A leucine lies exposed on a strand of Rof, a bacterial transcriptional antiterminator, with other nonpolar side chains nearby and aspartates and arginines around them. That is the site our nanobody faces. All the structures here are computed, so take every effect on binding as a prediction, not a measurement.

Here is the target: MSHPSDPYTPINCEFHDVLEATATRRTEAVIRFLDDDGATQERETRIVTLSARDGVEYAELGTGERIRLDRLIAVGGSVLADFAPPA

And here is the starting nanobody: EVQLVESGGGLVQPGGSLTLSCAASGSSLHIVGYAWYRQAPGKKRELVAGISRLDMTRYMDSVKGRFTISRDNAKNSVYLQMNSLRAEDTAVYYCAAEMIDRRGSLYTYWGQGTLVTVSS

Predicted structure:
């Protein structure tokens, strides 16, 4: 089995723009993401900021959680899978 | 509408192996992950193994090292390789698929179950 948790894959640029806009507006949204165990989690909170460290990008949530952007599933009505690059 | 069809269950001796398969069918699905659950007579349904869209896996403690979950996105399928089977693994095994619609709502779809019996 491959190494499922280590490599970071940059997300689609249009979805990244959604995250930046959400953070700028400081509005609460339903945020769905994969936790460290691969389970789907849901928070109704805001994105405080986006950050990067060592080539990995994170969303800092109003809950204090830092979520890798490639583990996001949906922010509000915007679903990451709808923004995936063509094959 | 999404349908999940499990296969691969049966009777096996202790120490034996089985592979369970589950195929998802339906239109335009954003599958977030798959899981296998099991339910033995008189017991609550329990999570056995899960796999996310990023191939992140999780297992209940009693099956770690014996069971392996995997998936094939091209076939919308998930598998459970069960090795070193024990009598305690006897249960009906259910495939579950977690999906998200274009509005961001989560849904879980379940198969009908496949029986695994581990007996001498």
């Amino acid at each position: 089995m491959s190494h499922p948790s280590d490599p970071y894959t940059p997300i689609n640029c249009e979805f990244h723009d959604v995250l930046e806009a959400t953070a700028t507006r400081r509005t609460e949204a339903v945020i769905r993401f994969l936790d460290d165990d691969g389970a789907t989690q849901e928070r109704e909170t805001r994105i405080v900021t986006l950050s990067a460290r060592d080539g990995v990008e994170y969303a800092e949530l109003g809950t204090g959680e830092r979520i890798r952007l490639d583990r996001l599933i949906a922010v509000g009505g915007s679903v990451l899978a709808d923004f995936a690059p063509p094959a | 509408e999404v349908q999940l069809v499990e296969s691969g269950g049966g009777l096996v001796q202790p120490g034996g192996s089985l592979t369970l398969s589950c195929a998802a069918s339906g239109s335009s699905l954003h599958i977030v992950g798959y899981a296998w659950y099991r339910q033995a007579p008189g017991k609550k349904r329990e999570l056995v193994a899960g796999i996310s869209r990023l191939d992140m896996t999780r297992y209940m403690d009693s099956v770690k090292g014996r069971f392996t979950i995997s998936r094939d996105n091209a076939k919308n399928s998930v598998y459970l390789q069960m090795n070193s089977l024990r009598a305690e693994d006897t249960a009906v095994y259910y495939c579950a698929a977690e999906m998200i619609d274009r509005r961001g709502s989560l849904y879980t779809y379940w198969g009908q179950g496949t029986l695994v019996t581990v007996s001498s």

We number sequentially along each chain, without an antibody scheme. Our leucine is target L34, covered by S52 and L54 of the binder's CDR2 loop. CDR1 reaches target I73, A81 and D82, while CDR3 meets target R32, T40, I73 and V79. We compare each variant with the reference, meaning the best design so far.

Introduced into the starting design, R53F, R58S and D101Y produce a large loss in predicted binding. In CDR2, R53 hydrogen-bonds to the backbone of target D70 and L72, and R58 rests on target A39; in CDR3, D101 only grazes target V79. The variant cannot be placed reliably. Phenylalanine's side chain cannot donate those hydrogen bonds, but we can't single out one mutation.

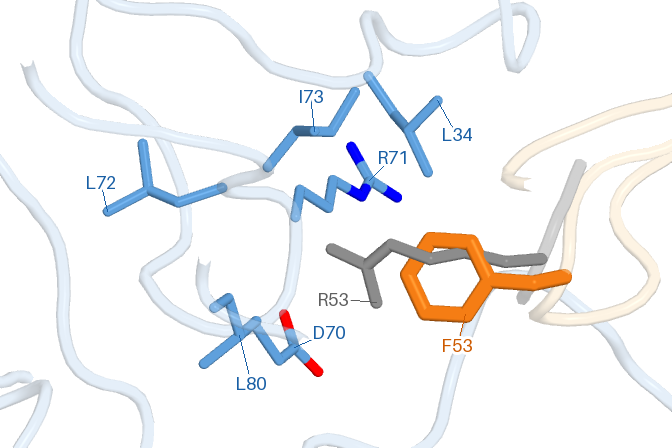
R53F is overlaid on the reference pose near target D70, R71 and L72, with the old side chain gray, the new one orange and target residues blue. Here and below, any dashes link polar atoms that lie close in one sampled model; the description keeps to bonds found in a majority of the models.

I100D, compared with the reference, produces far looser binding in the model. This CDR3 isoleucine sits against target I73 and V79, and with aspartate no dependable complex emerges. Burying a charge against those nonpolar side chains is probably costly.

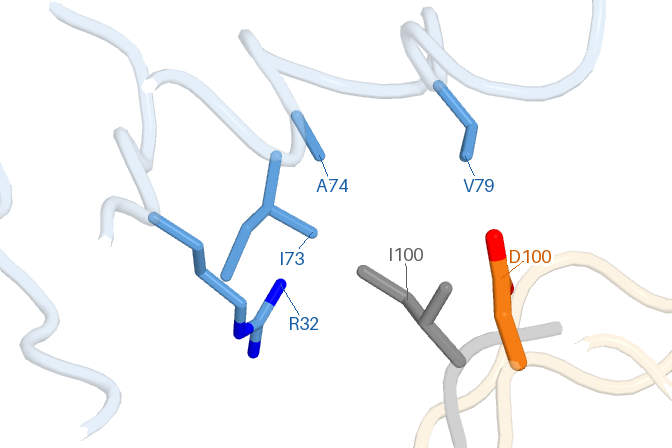
I100D is overlaid on the reference pose beside target I73 and V79.

R58Q greatly weakens predicted binding. The CDR2 arginine lies along target A39, whereas the glutamine variant has no trustworthy placement. Glutamine is shorter and neutral, so reach or positive charge may matter beside the target's aspartate-rich loop.

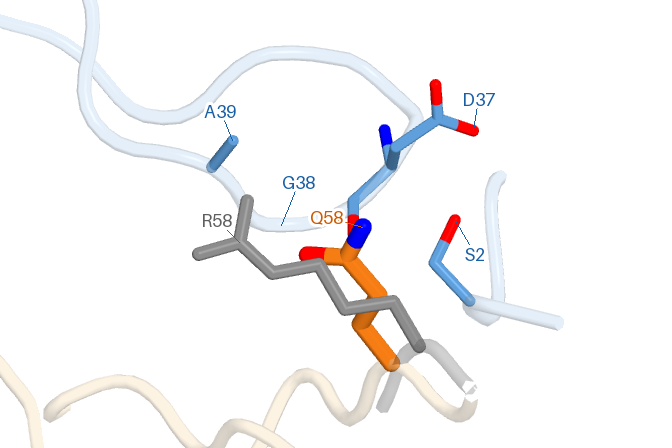
R58Q appears with target D37, G38 and A39.

Put into the reference, I100G produces a steep loss in computed binding. Glycine removes the side chain that meets target I73 and V79, leaving the binding mode uncertain. No charge is added this time, which suggests that this patch needs nonpolar cover.

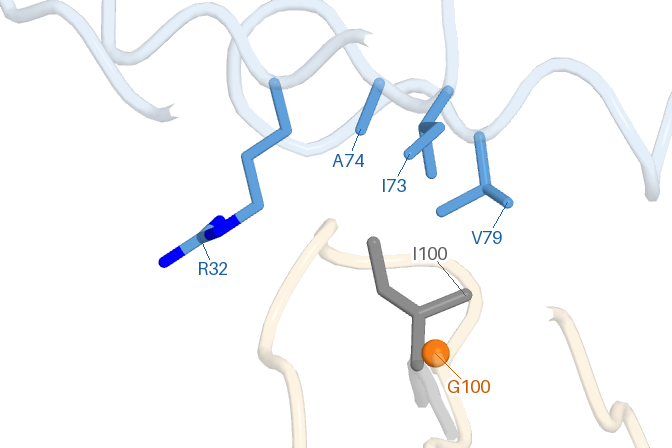
I100G is superimposed on the reference pose near target I73, A74 and V79.

D55G, set against the reference, gives much looser predicted binding. This CDR2 aspartate has no lasting contact with the target, yet the variant finds no convincing fit. The contacts don't explain that, though glycine might make the loop too flexible.

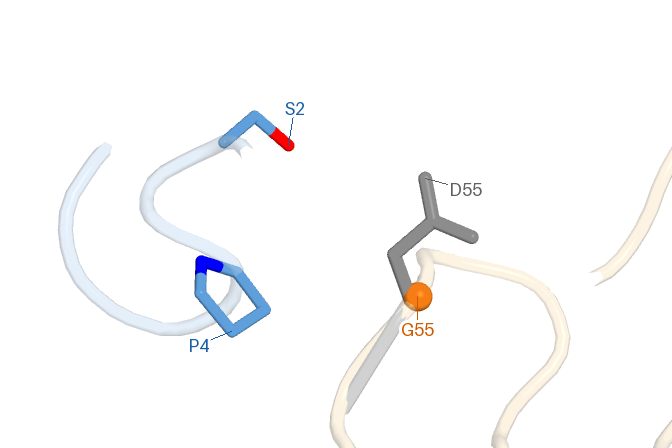
D55G is overlaid on the reference pose with target S2 and P4.

H30Y, S52R and E98D together sharply weaken modeled binding. In the reference, CDR1's H30 touches target A81 and hydrogen-bonds to D82, binder S52 fits against target L34 and G38, and CDR3's E98 hydrogen-bonds to target T40. The variant's contacts are unresolved. Arginine may crowd the serine's space, or aspartate may fall short of the threonine.

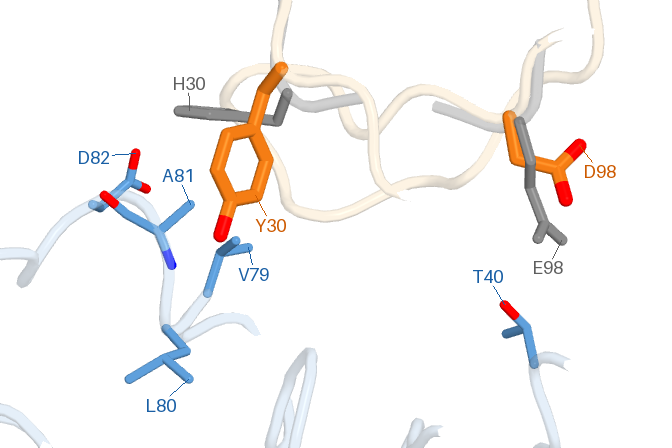
H30Y and E98D are laid onto the reference pose near target T40, A81 and D82.

Introduced together, S52L, S105E and L106D produce a large predicted loss in binding. Besides enlarging that same serine, they alter CDR3, where S105 brushes target R32 and L106 leans on target R32 and T40. Acids might seem suited to an arginine, but no reliable arrangement results. Lost leucine packing or crowding in CDR2 could be responsible.

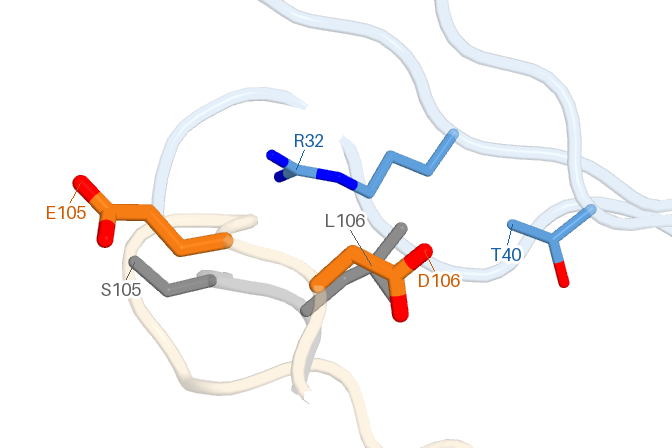
L106D and S105E are overlaid on the reference pose beside target R32 and T40.

H30I, compared with our still unchanged reference, produces tighter predicted binding. Isoleucine gives up the hydrogen bond to target D82 but keeps the contact with A81, and binder R58 now also touches target D37. A nonpolar side chain may suit that helical alanine well enough to repay the lost bond. We carry H30I forward.

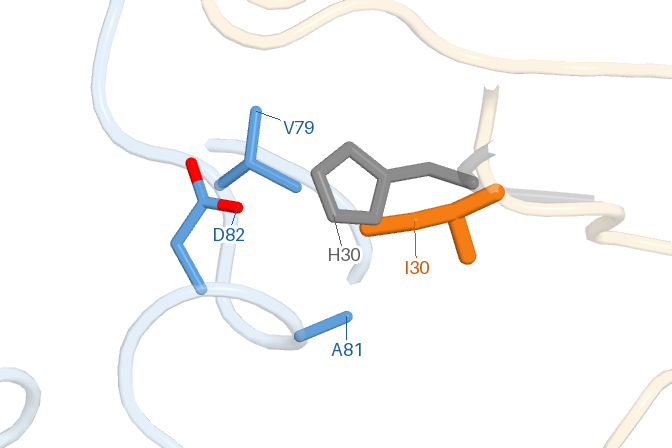
H30I appears with target V79, A81 and D82.

G33T greatly improves computed binding. This CDR1 glycine has no persistent target contact, while threonine lightly touches target L34, G38 and T40. Such light contacts hardly explain so large an effect; perhaps threonine fills a small gap or steadies the loop. G33T joins the reference.

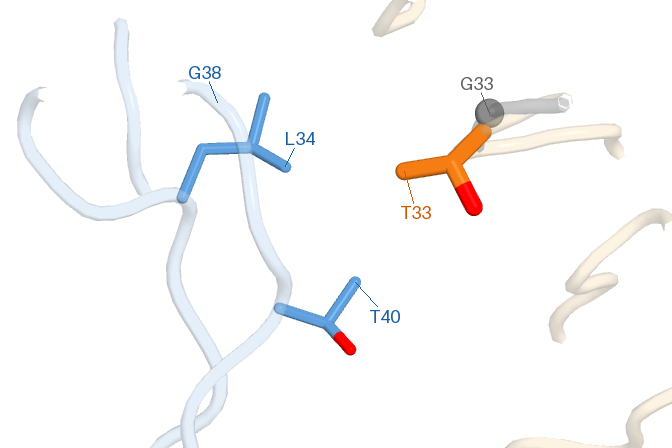
G33T is shown among target L34, G38 and T40.

Introduced into this new reference, G104W produces a large loss in predicted binding. The CDR3 glycine hydrogen-bonds through its backbone to target R32, and with tryptophan the complex is poorly defined. The bond may depend on a close approach or a backbone shape that a bulky residue prevents.

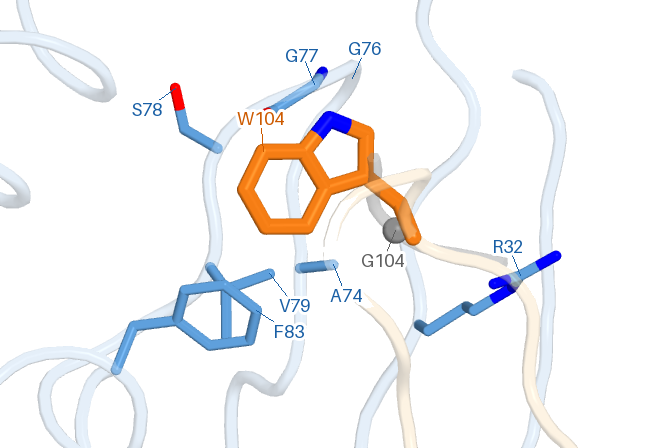
G104W is shown near target R32, G76, G77 and V79.

I30R, Y34M and I100V, compared with the reference, produce tighter modeled binding. Binder R30 trades packing against target A81 for a salt bridge with D82, and binder R102 pairs with that aspartate too. The smaller V100 still covers target I73 and V79, and binder V32 gains contact with target L34. Binder position 34 makes no steady contact before or after. Charge pairing is a plausible reason, but no mutation is isolated, and all three go forward.

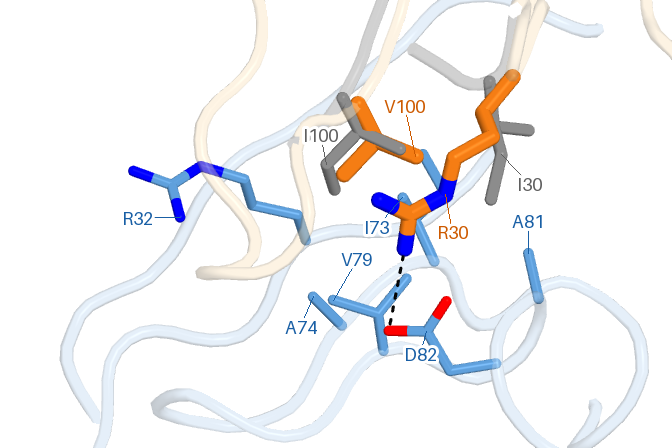
I100V and I30R appear with target I73, V79, A81 and D82.

R30I, V32Q and R103Y leave predicted binding about the same. Binder I30 returns to target A81, and both salt bridges to D82 disappear. Binder Q32 keeps target I73 but loses L34, which binder R53 now touches. In CDR3, Y103 skims target G77 and V79, much as arginine does. So either those salt bridges are dispensable or other changes compensate. We keep the reference.

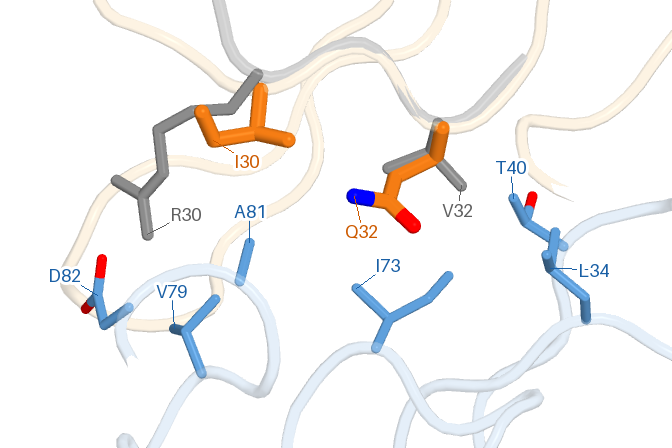
V32Q and R30I are shown with target L34, I73, A81 and D82.

Placed in the reference, M56H produces a loss in computed binding. This CDR2 methionine now lies against target L34 and G38; histidine keeps only G38, and binder R102 loses its salt bridge to target D82. A flexible nonpolar chain probably covers the leucine better than a polar ring, and methionine stays.

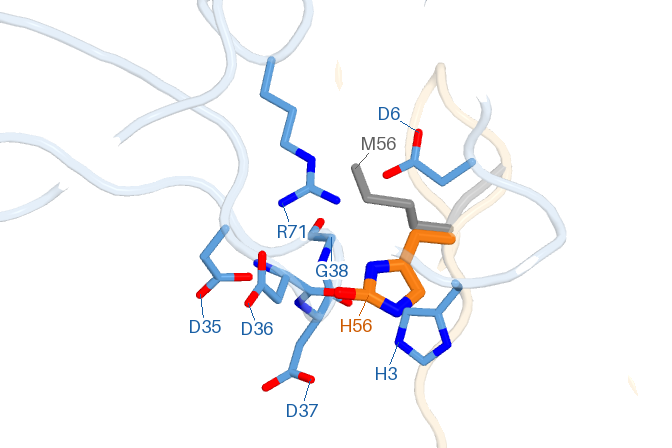
M56H appears beside target D36, D37 and G38.

V32Y, V100T and S105D, compared with the reference, produce far looser predicted binding. Between them, the two binder valines cover target L34, I73 and V79, while binder S105 just reaches target R32. The variant has no credible docking. Tyrosine's bulk or threonine's hydroxyl could disturb the nonpolar patch, though we can't exclude the aspartate.

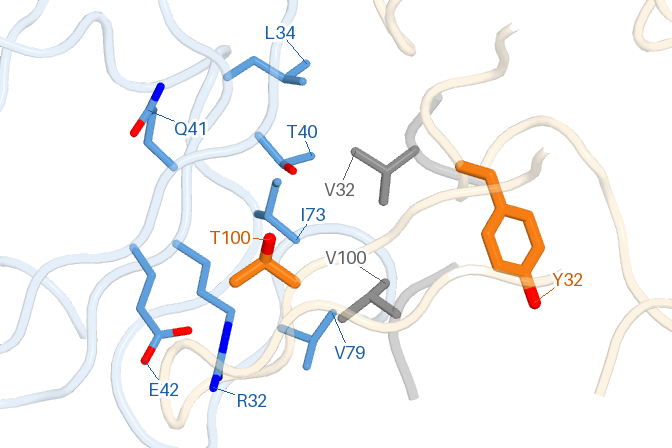
V100T and V32Y are overlaid on the reference pose near target L34, I73 and V79.

V32W, S52V and M56R severely weaken modeled binding. All three original binder residues touch target L34, and we can't say with confidence where their replacements sit. Added bulk and charge around the leucine may simply be too much to accommodate.

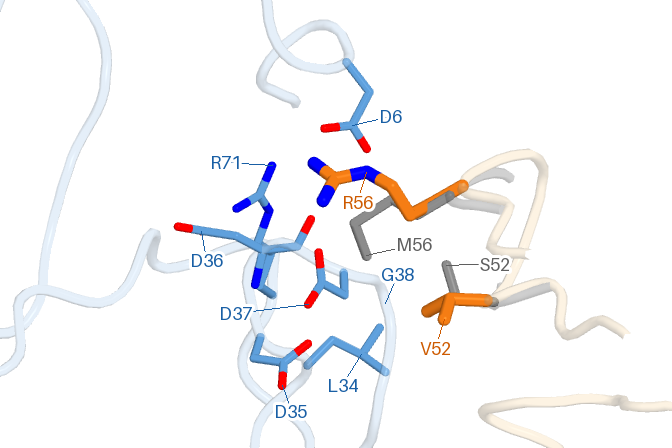
M56R and S52V are laid onto the reference pose near target L34, D36 and G38.

Introduced into the current reference, G104W again produces a large predicted loss in binding. Glycine still offers its backbone hydrogen bond to target R32, and the tryptophan variant again lacks a dependable placement. Seeing this in two backgrounds supports the idea that there is little room here.

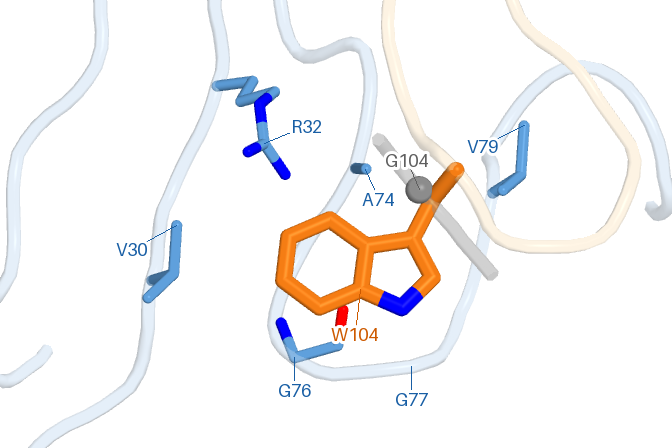
G104W appears with target V30, R32, A74 and V79.

The best design overall therefore carries H30R, G33T, Y34M and I100V, and is predicted to bind far better than the start.

Here is its sequence: EVQLVESGGGLVQPGGSLTLSCAASGSSLRIVTMAWYRQAPGKKRELVAGISRLDMTRYMDSVKGRFTISRDNAKNSVYLQMNSLRAEDTAVYYCAAEMVDRRGSLYTYWGQGTLVTVSS

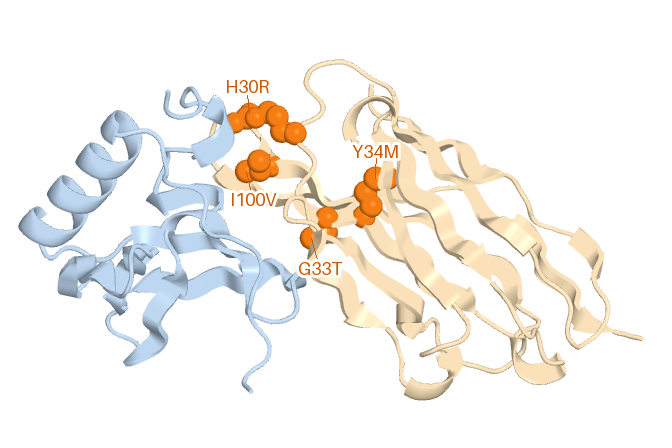
The whole final complex shows the target in pale blue and the binder in pale orange, with side chains that differ from the start as orange spheres.

So what does Rof want from a binder? The predictions favor modestly sized nonpolar side chains over target L34, I73 and V79: binder V32, L54, M56, and valine or isoleucine at 100. They strongly favor threonine over glycine at binder position 33. At position 30, they accept either isoleucine against target A81 or arginine paired with target D82.

Around that core, the favored models keep binder R53 bonded to the target backbone, R58 along target D37 and A39, E98 on target T40, and G104 and L106 against target R32. They also keep a small serine at 52, although S52, R53, E98 and L106 are only ever changed alongside other residues, and L54 never is.

The predictions argue against aspartate or glycine at binder position 100, glutamine at 58, histidine at 56, tryptophan at 104 and glycine at 55. Less certainly, since the evidence comes from combined mutations, they also argue against crowding the target's exposed leucine with larger side chains.